The target is a bacterial protein containing a DUF1285 domain. Its binding site combines a largely hydrophobic helix with neighbouring strands and loops that carry aromatic and charged side chains.

Target sequence: MGRRGFDPLEIAERLARGELGPCGDGRFSIDRHGTWSYEGSMIARPELVRLFARVLHRLPDGRHFLITPFERIEVEVEDAPFLAVDLREETGEAGPRLVFRTNVGEEVVLSPRHPLRPVPDGRGGAVPYLALERGLEARVTRAVFYELVDRALPGADGRFGVISEGTWFPLEPEPR

The starting design is a helical minibinder of 68 residues: NESLDEELEELMDEMARLARGLSPESRERLLRIFRALFKALFGDNVSEEQVERIIEFMEEAIEEHERR

The predicted pose of the binder on its target:
């Protein structure tokens, strides 16, 4: 399919339904530190990482693909494809507005469109994941997690969470 | 202008490094991915013809790098 009529969301859906397969083997990987590699060699330039990241999608089944008009290449992701490495607070119309910055320089407002998903860490704590575009996620680093904890308030169900743009977001998984 | 030329040189150097030792199939795939994305980085400032010339130049640089 040429550039005209290219719809990456349609391609992602067809991949998830098994109606399309990858173009060859998946030679890209992203480790738990957010480092990209191609054919076993680290991609060192952030500009190149950002370029590839623009066509990265996470399918509903959890697989990651680079999707272009001509290629569908699976990316092996160890944990999450991005990290949330900084946090700042702004004053907004509805009170505090929490803004994450990712390891590739993208800024993302914590909001109902980009919520936190706290995942149990197996040791009584949790690791939050920030929802991004195209089904992607950023794992919140330990340092940023502590900054969130400093702002945390109890919610109606007793879990601690943070407020951004007037909405409360949990930092702990749902009880049982 | 000069910033764009430097950025292109750095991207071409990184691409040449990544392409070193790849099979012809893997190299061709990497170049197709780069072609598809390059317009997004420079899209308002380059034509399709310019994109093709940059890709051709990169292919030549990769081939020269491998002959070393």
């Amino acid at each position: 399919m040429g550039r005209r009529g290219f719809d990456p969301l349609e391609i992602a859906e067809r991949l998830a339904r098994g109606e399309l397969g990858p173009c060859g083997d998946g030679r890209f990987s992203i480790d738990r530190h957010g480092t990209w590699s191609y054919e076993g060699s680290m991609i060192a330039r952030p500009e190149l990482v950002r370029l590839f990241a623009r066509v990265l999608h996470r399918l509903p089944d959890g697989r990651h693909f680079l999707i272009t008009p001509f290629e569908r290449i699976e990316v092996e992701v160890e944990d999450a494809p991005f990290l949330a490495v900084d946090l700042r607070e702004e004053t907004g119309e509805a009170g505090p507005r929490l803004v994450f910055r990712t390891n590739v320089g993208e800024e993302v407002v914590l909001s109902p469109r980009h919520p936190l998903r706290p995942v149990p860490d197996g040791r009584g704590g949790a690791v939050p994941y920030l929802a991004l575009e195209r089904g992607l996620e950023a794992r919140v680093t330990r340092a940023v997690f502590y900054e969130l904890v400093d702002r945390a308030l109890p919610g109606a169900d007793g879990r601690f969470g943070v407020i951004s743009e007037g909405t409360w977001f949990p930092l702990e998984p749902e009880p049982r | 202008n000069e910033s764009l030329d430097e950025e292109l040189e750095e991207l071409m150097d990184e691409m040449a490094r990544l392409a070193r030792g790849l099979s012809p199939e893997s190299r061709e795939r990497l170049l197709r991915i780069f072609r598809a994305l390059f317009k997004a980085l420079f899209g308002d400032n380059v034509s399709e013809e310019q994109v093709e010339r940059i890709i051709e130049f990169m292919e030549e640089a990769i081939e020269e790098h491998e002959r070393r």

All structures and binding effects here are computed predictions, and experiments might show something different. Target residues are labelled as such throughout; all others belong to the binder.

## Variant 1

Valine in place of Arg17 and methionine in place of Ser26 alter two hydrogen-bonding positions. Arg17 bonds to the backbone of target Met42, and Ser26 makes a backbone hydrogen bond with target Tyr38. Predicted affinity goes down relative to the starting design. The variant cannot be placed reliably on the target, so its contacts offer no explanation.

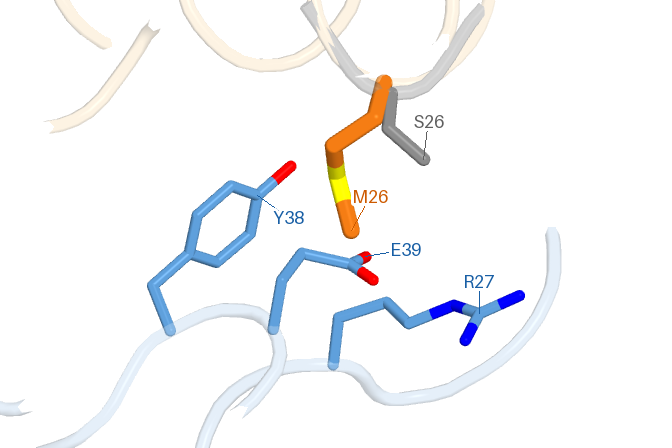
Methionine in place of Ser26, overlaid on the earlier pose near target Arg27, Tyr38 and Glu39, with the old side chain gray, the new one orange and target residues blue. In every panel, a dashed line is a polar contact in that particular model; the discussion ignores those that don't recur across predictions.

## Variant 2

The edits are glutamine in place of Arg32, which forms a salt bridge with target Glu71, and alanine in place of Leu37, which rests against target Leu51, Phe52 and Val55. After these edits, predicted affinity is far higher, and both are carried forward.

Gln32 only grazes target Glu71, while Ala37 still meets target Phe52. On the first helix, Leu11 gains target Leu51. A smaller residue at position 37 may let the helices settle differently, although neither edit is tested alone.

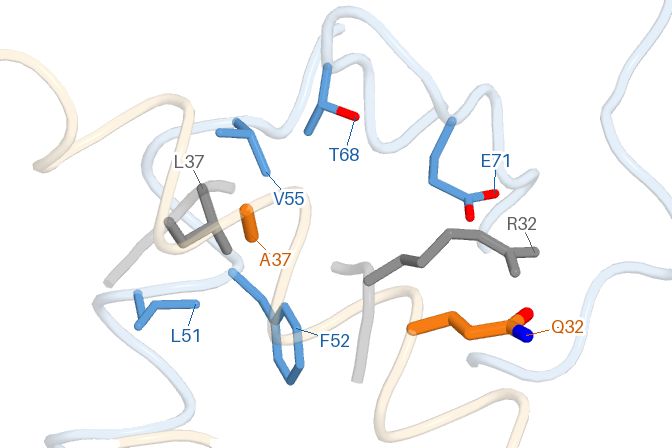
Alanine in place of Leu37 and glutamine in place of Arg32, with target Leu51, Phe52, Val55 and Glu71.

## Variant 3

Tyrosine appears in place of Glu7, Met15 and Asp44, which contact target Glu47, Leu48 and Arg3 respectively, the last through a salt bridge. Should the binder carry all three, its affinity is expected to fall sharply. No dependable bound structure emerges, so crowding by the rings and loss of the charge pair remain conjectures.

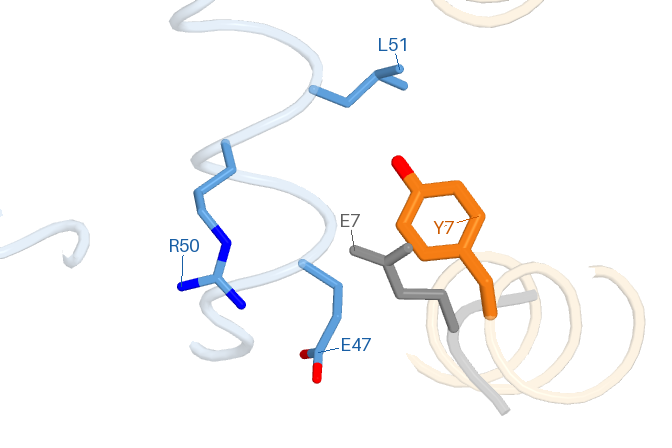
Tyrosine in place of Glu7, near target Glu47, Arg50 and Leu51.

## Variant 4

This variant has alanine in place of Glu14 and glycine in place of Ala36. Glu14 hydrogen-bonds to the backbone of target Ala44 and Arg45, while Ala36 lies against target Thr68 and Glu71. The pair, compared with the running best, is predicted to enhance affinity and is retained.

Ala14 still touches target Arg45 and Leu48, Gly36 makes only faint contact, and Ala37 now reaches target Val55. Closer nonpolar packing may outweigh the lost hydrogen bonds.

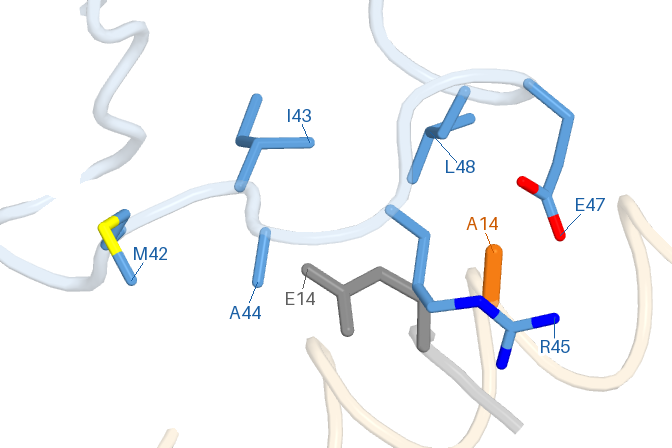
Alanine in place of Glu14, beside target Ala44, Arg45 and Leu48.

## Variant 5

Under evaluation are serine in place of Leu18, which contacts target Ser41 and Ile43, and alanine in place of Lys39, which contacts target Phe70. The result is a looser predicted binder than the running best. Both shortened side chains scarcely reach the target, suggesting that useful packing has been removed.

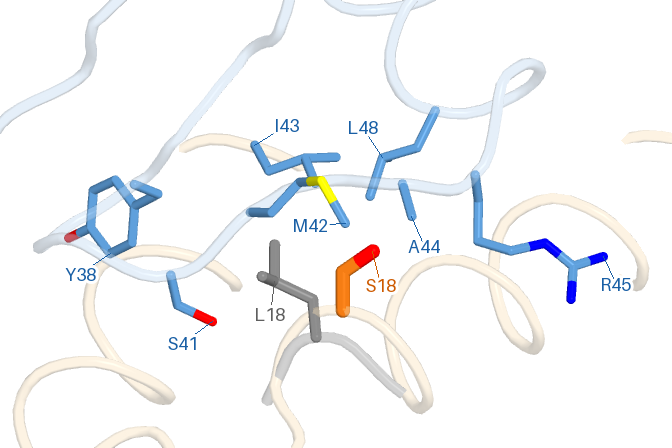
Serine in place of Leu18, near target Ser41 and Ile43.

## Variant 6

Serine in place of Leu18, beside target Ser41 and Ile43, now accompanies glutamine in place of Phe42, which only brushes target Leu51 and Arg54. Predicted affinity goes down. Ser18 again makes little contact, and Gln42 has no consistent partner. The edit shared with variant 5 is the likeliest cause, since serine cannot cover a hydrophobic patch as leucine does.

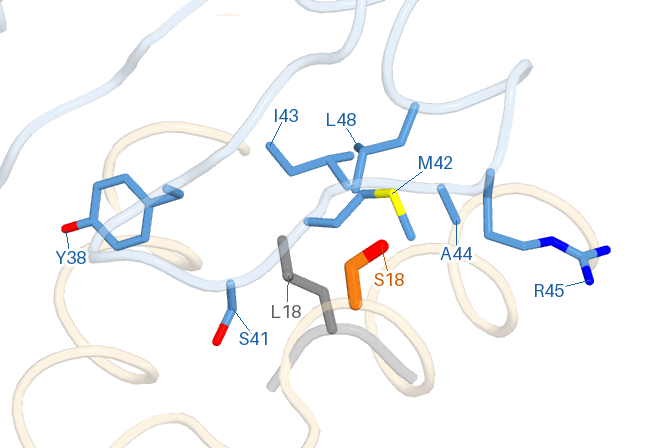
Serine in place of Leu18, with target Ser41, Ile43 and Leu48.

## Variant 7

The edits are aspartate in place of Arg17, tyrosine in place of Glu25 and valine in place of Leu41. Arg17 sits near the like-charged target Arg45, Glu25 has no stable contact, and Leu41 touches target Leu51, Arg54 and Val55. After these edits, modelled affinity is higher, and all three join the running best.

Asp17 forms a salt bridge with target Arg45, Tyr25 lies against and hydrogen-bonds to target Asp25, and Val41 keeps target Leu51 and Arg54. Turning repulsion into attraction plausibly helps, although Asp13 loses its own bridge to target Arg45 and the contributions cannot be separated.

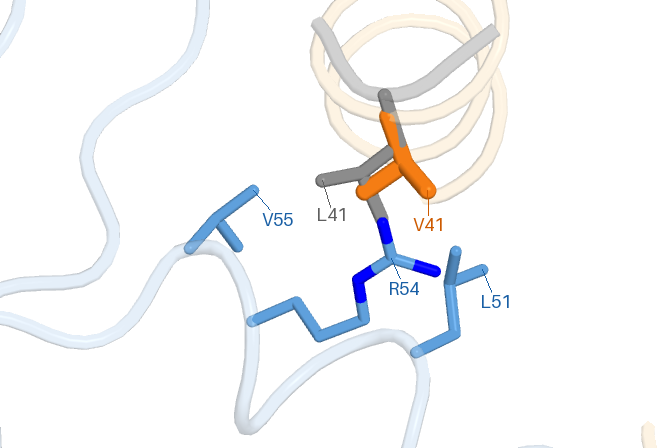
Valine in place of Leu41, beside target Leu51, Arg54 and Val55.

## Variant 8

This variant has isoleucine in place of Leu11, arginine in place of Ile33 and alanine in place of Val41. Leu11 and Val41 meet the target helix, while Ile33 contacts target Phe28 and Ile73. Should the binder carry these edits, its computed affinity will fall steeply.

Arg33 gains salt bridges with target Asp25 and Glu71, but Ile11 and Ala41 both lose target Leu51. The new charge pairs apparently cannot repay thinner packing and the cost of putting a charge among hydrophobic residues.

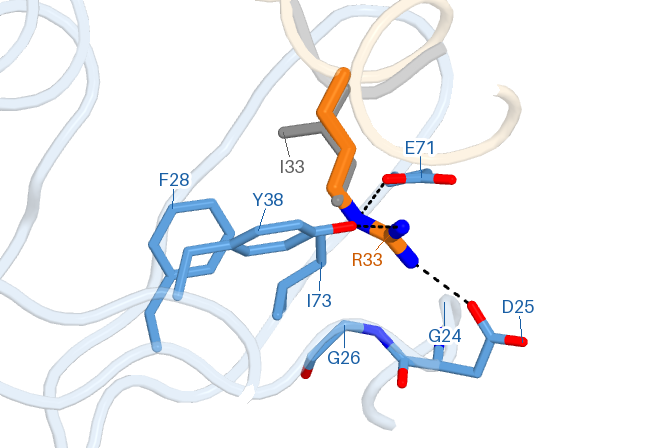
Arginine in place of Ile33, among target Asp25, Phe28, Tyr38, Glu71 and Ile73.

## Variant 9

Here it is asparagine in place of Leu11 and histidine in place of Phe34 that are evaluated. Both original residues touch target Leu48 and Leu51. The variant is predicted to bind more loosely than the running best. Asn11 hardly engages the target and His34 retains only target Leu51, consistent with polar groups suiting this leucine patch poorly.

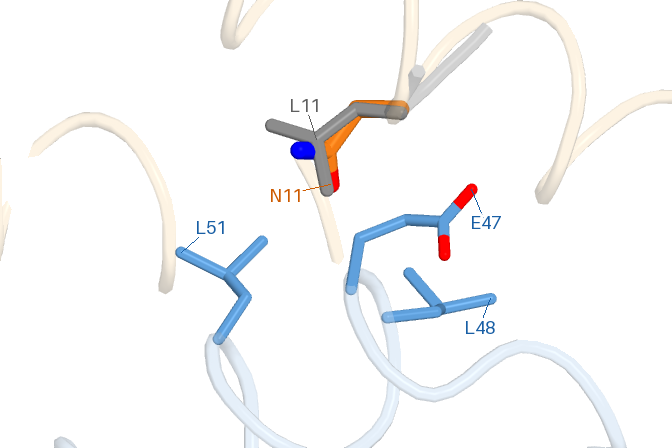
Asparagine in place of Leu11, near target Glu47, Leu48 and Leu51.

## Variant 10

The edits are lysine in place of Arg29, tyrosine in place of Leu30 and leucine in place of Ala40. Arg29 bonds to the backbone of target Asp25 and pairs with target Glu71; Leu30 touches target Tyr38, and Ala40 target Phe6. Predicted affinity goes down.

Tyr30 adds target Leu48 and Phe52, and Leu40 adds target Val55, but Lys29 loses both polar links. Ala14 and Met15 also lose target Leu48, so the added bulk may displace the first helix.

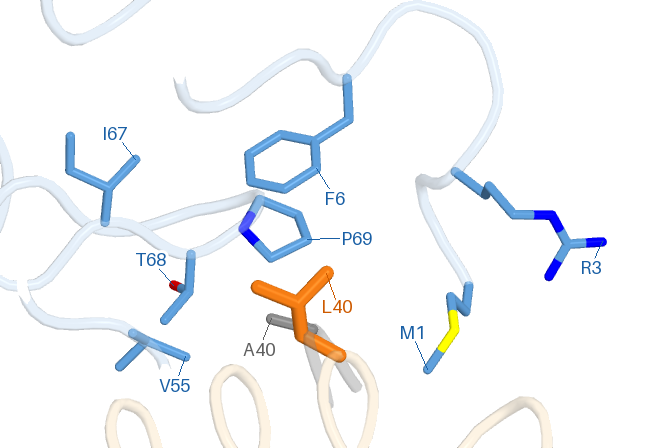
Leucine in place of Ala40, near target Phe6 and Val55.

## Variant 11

Phenylalanine in place of Ser26 comes with aspartate in place of Arg29 and methionine in place of Phe34. Ser26 contacts target Tyr38 and Glu39, Arg29 links target Asp25 and Glu71, and Phe34 covers target Leu48 and Leu51. After these edits, predicted affinity is far lower.

Phe26 and Met34 both find packing partners, whereas Asp29 largely disengages. A carboxylate facing acidic target residues is a plausible, though not isolated, cause.

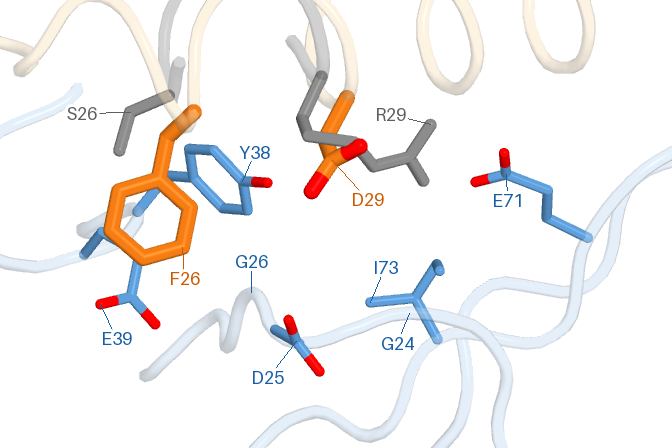
Aspartate in place of Arg29 and phenylalanine in place of Ser26, with target Asp25, Tyr38, Glu39 and Glu71.

## Variant 12

Histidine in place of Ser26 and isoleucine in place of Leu30 change two residues that make backbone hydrogen bonds with target Tyr38. The pair is predicted roughly to preserve affinity, and the running best stands. His26 hydrogen-bonds to that tyrosine. Ile30 loses its bond but adds target Phe28 and Phe52, perhaps an even exchange.

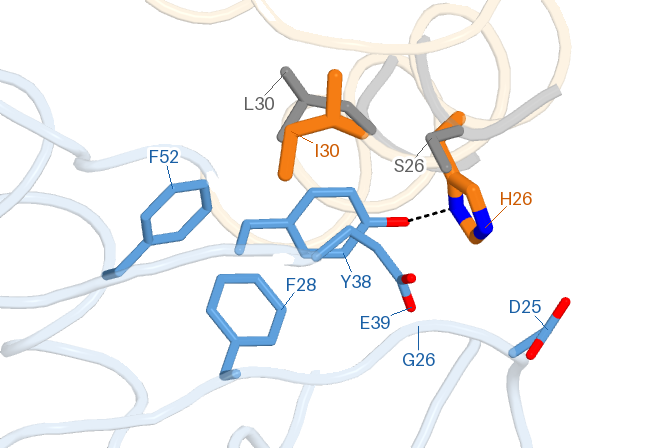
Histidine in place of Ser26 and isoleucine in place of Leu30, with target Phe28, Tyr38, Glu39 and Phe52.

## Variant 13

Under evaluation are isoleucine in place of Leu18 and threonine in place of both Gly36 and Val41. Leu18 contacts target Ser41 and Ile43, Gly36 skims target Thr68 to Phe70, and Val41 meets target Leu51 and Arg54. The result is a much looser predicted binder than the running best.

Ile18 and Thr41 keep those partners. Thr36 presses against target Thr68 and Phe70 and hydrogen-bonds to target Glu71, while Arg29 loses its links to target Asp25 and Glu71. Added bulk at position 36 may disturb that network.

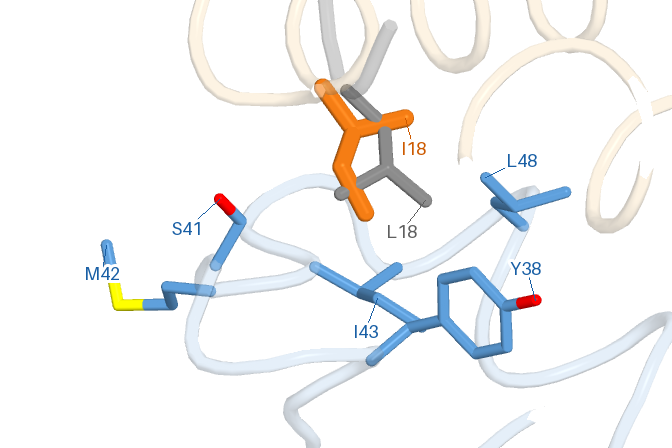
Isoleucine in place of Leu18, beside target Ser41 and Ile43.

## Variant 14

The edits are lysine in place of Arg35, which lies along target Phe70, and tyrosine in place of Phe42, which grazes target Leu51 and Arg54. Predicted affinity stays about the same, and neither is adopted. Lys35 keeps the contact and Tyr42 rests on target Leu51, suggesting that these positions tolerate conservative changes.

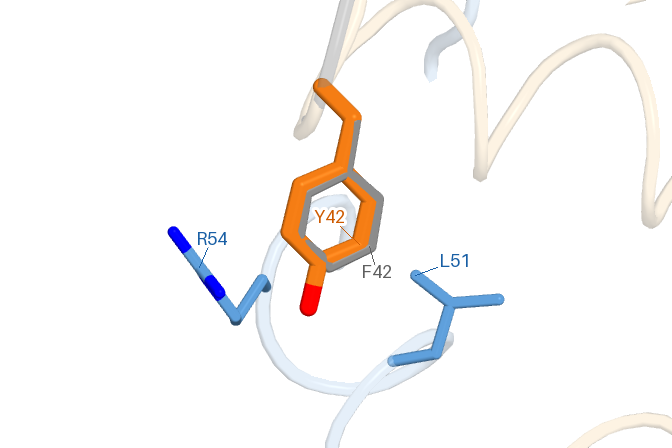
Tyrosine in place of Phe42, near target Leu51 and Arg54.

## Variant 15

Histidine in place of Ser26, beside target Tyr38 and Glu39, is combined with lysine in place of Arg35, beside target Phe70. After these edits, modelled affinity is essentially unchanged, and the running best remains. Both new residues reproduce the old contacts, which probably explains the result.

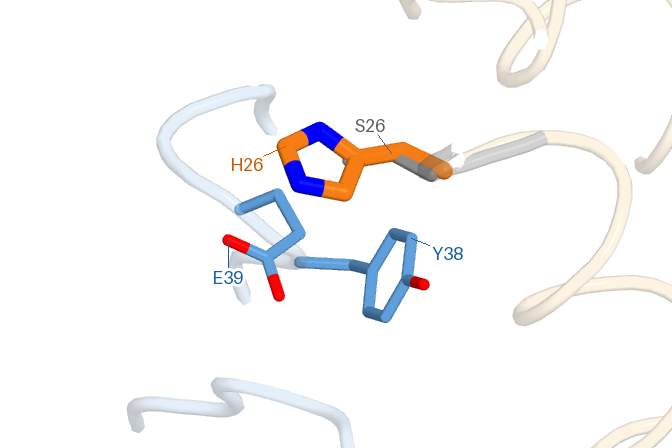
Histidine in place of Ser26, with target Tyr38 and Glu39.

## The resulting design

The overall best is variant 7, which accumulates Ala14, Asp17, Tyr25, Gln32, Gly36, Ala37 and Val41. Its interface is modelled with confidence, and its predicted binding is far better than that of the starting design.

Final sequence: NESLDEELEELMDAMADLARGLSPYSRERLLQIFRGAFKAVFGDNVSEEQVERIIEFMEEAIEEHERR

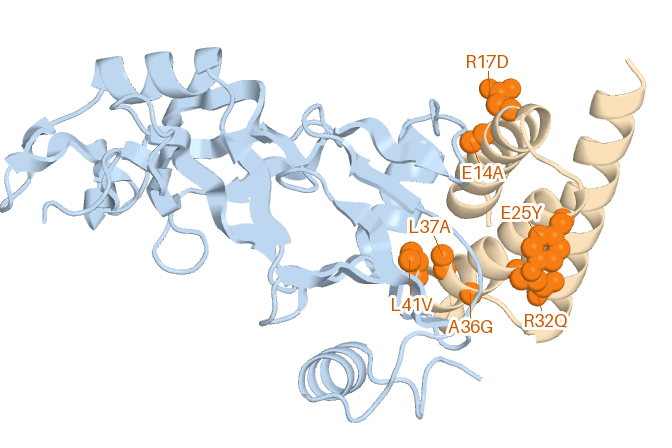
The final complex, with the target pale blue, the binder pale orange and side chains that differ from the start as orange spheres.

The predictions favor a hydrophobic centre: Leu11, Met15, Phe34 and Val41 around target Leu48 and Leu51, Leu18 on target Ile43, leucine or isoleucine at position 30 on target Tyr38, and Ile33 on target Phe28 and Ile73. They also favor small residues at positions 14, 36 and 37. At the rim, the preferred arrangement has Asp17 opposite target Arg45, Tyr25 against target Asp25, and Arg29 spanning target Asp25 and Glu71. Histidine at 26, lysine at 35 and tyrosine at 42 appear tolerated.

The predictions disfavor designs that put polar residues in the hydrophobic centre, replace Arg29, or add bulk at positions 15, 36 or 40, even where new contacts form. Because every variant combines edits, each single-position preference remains an inference.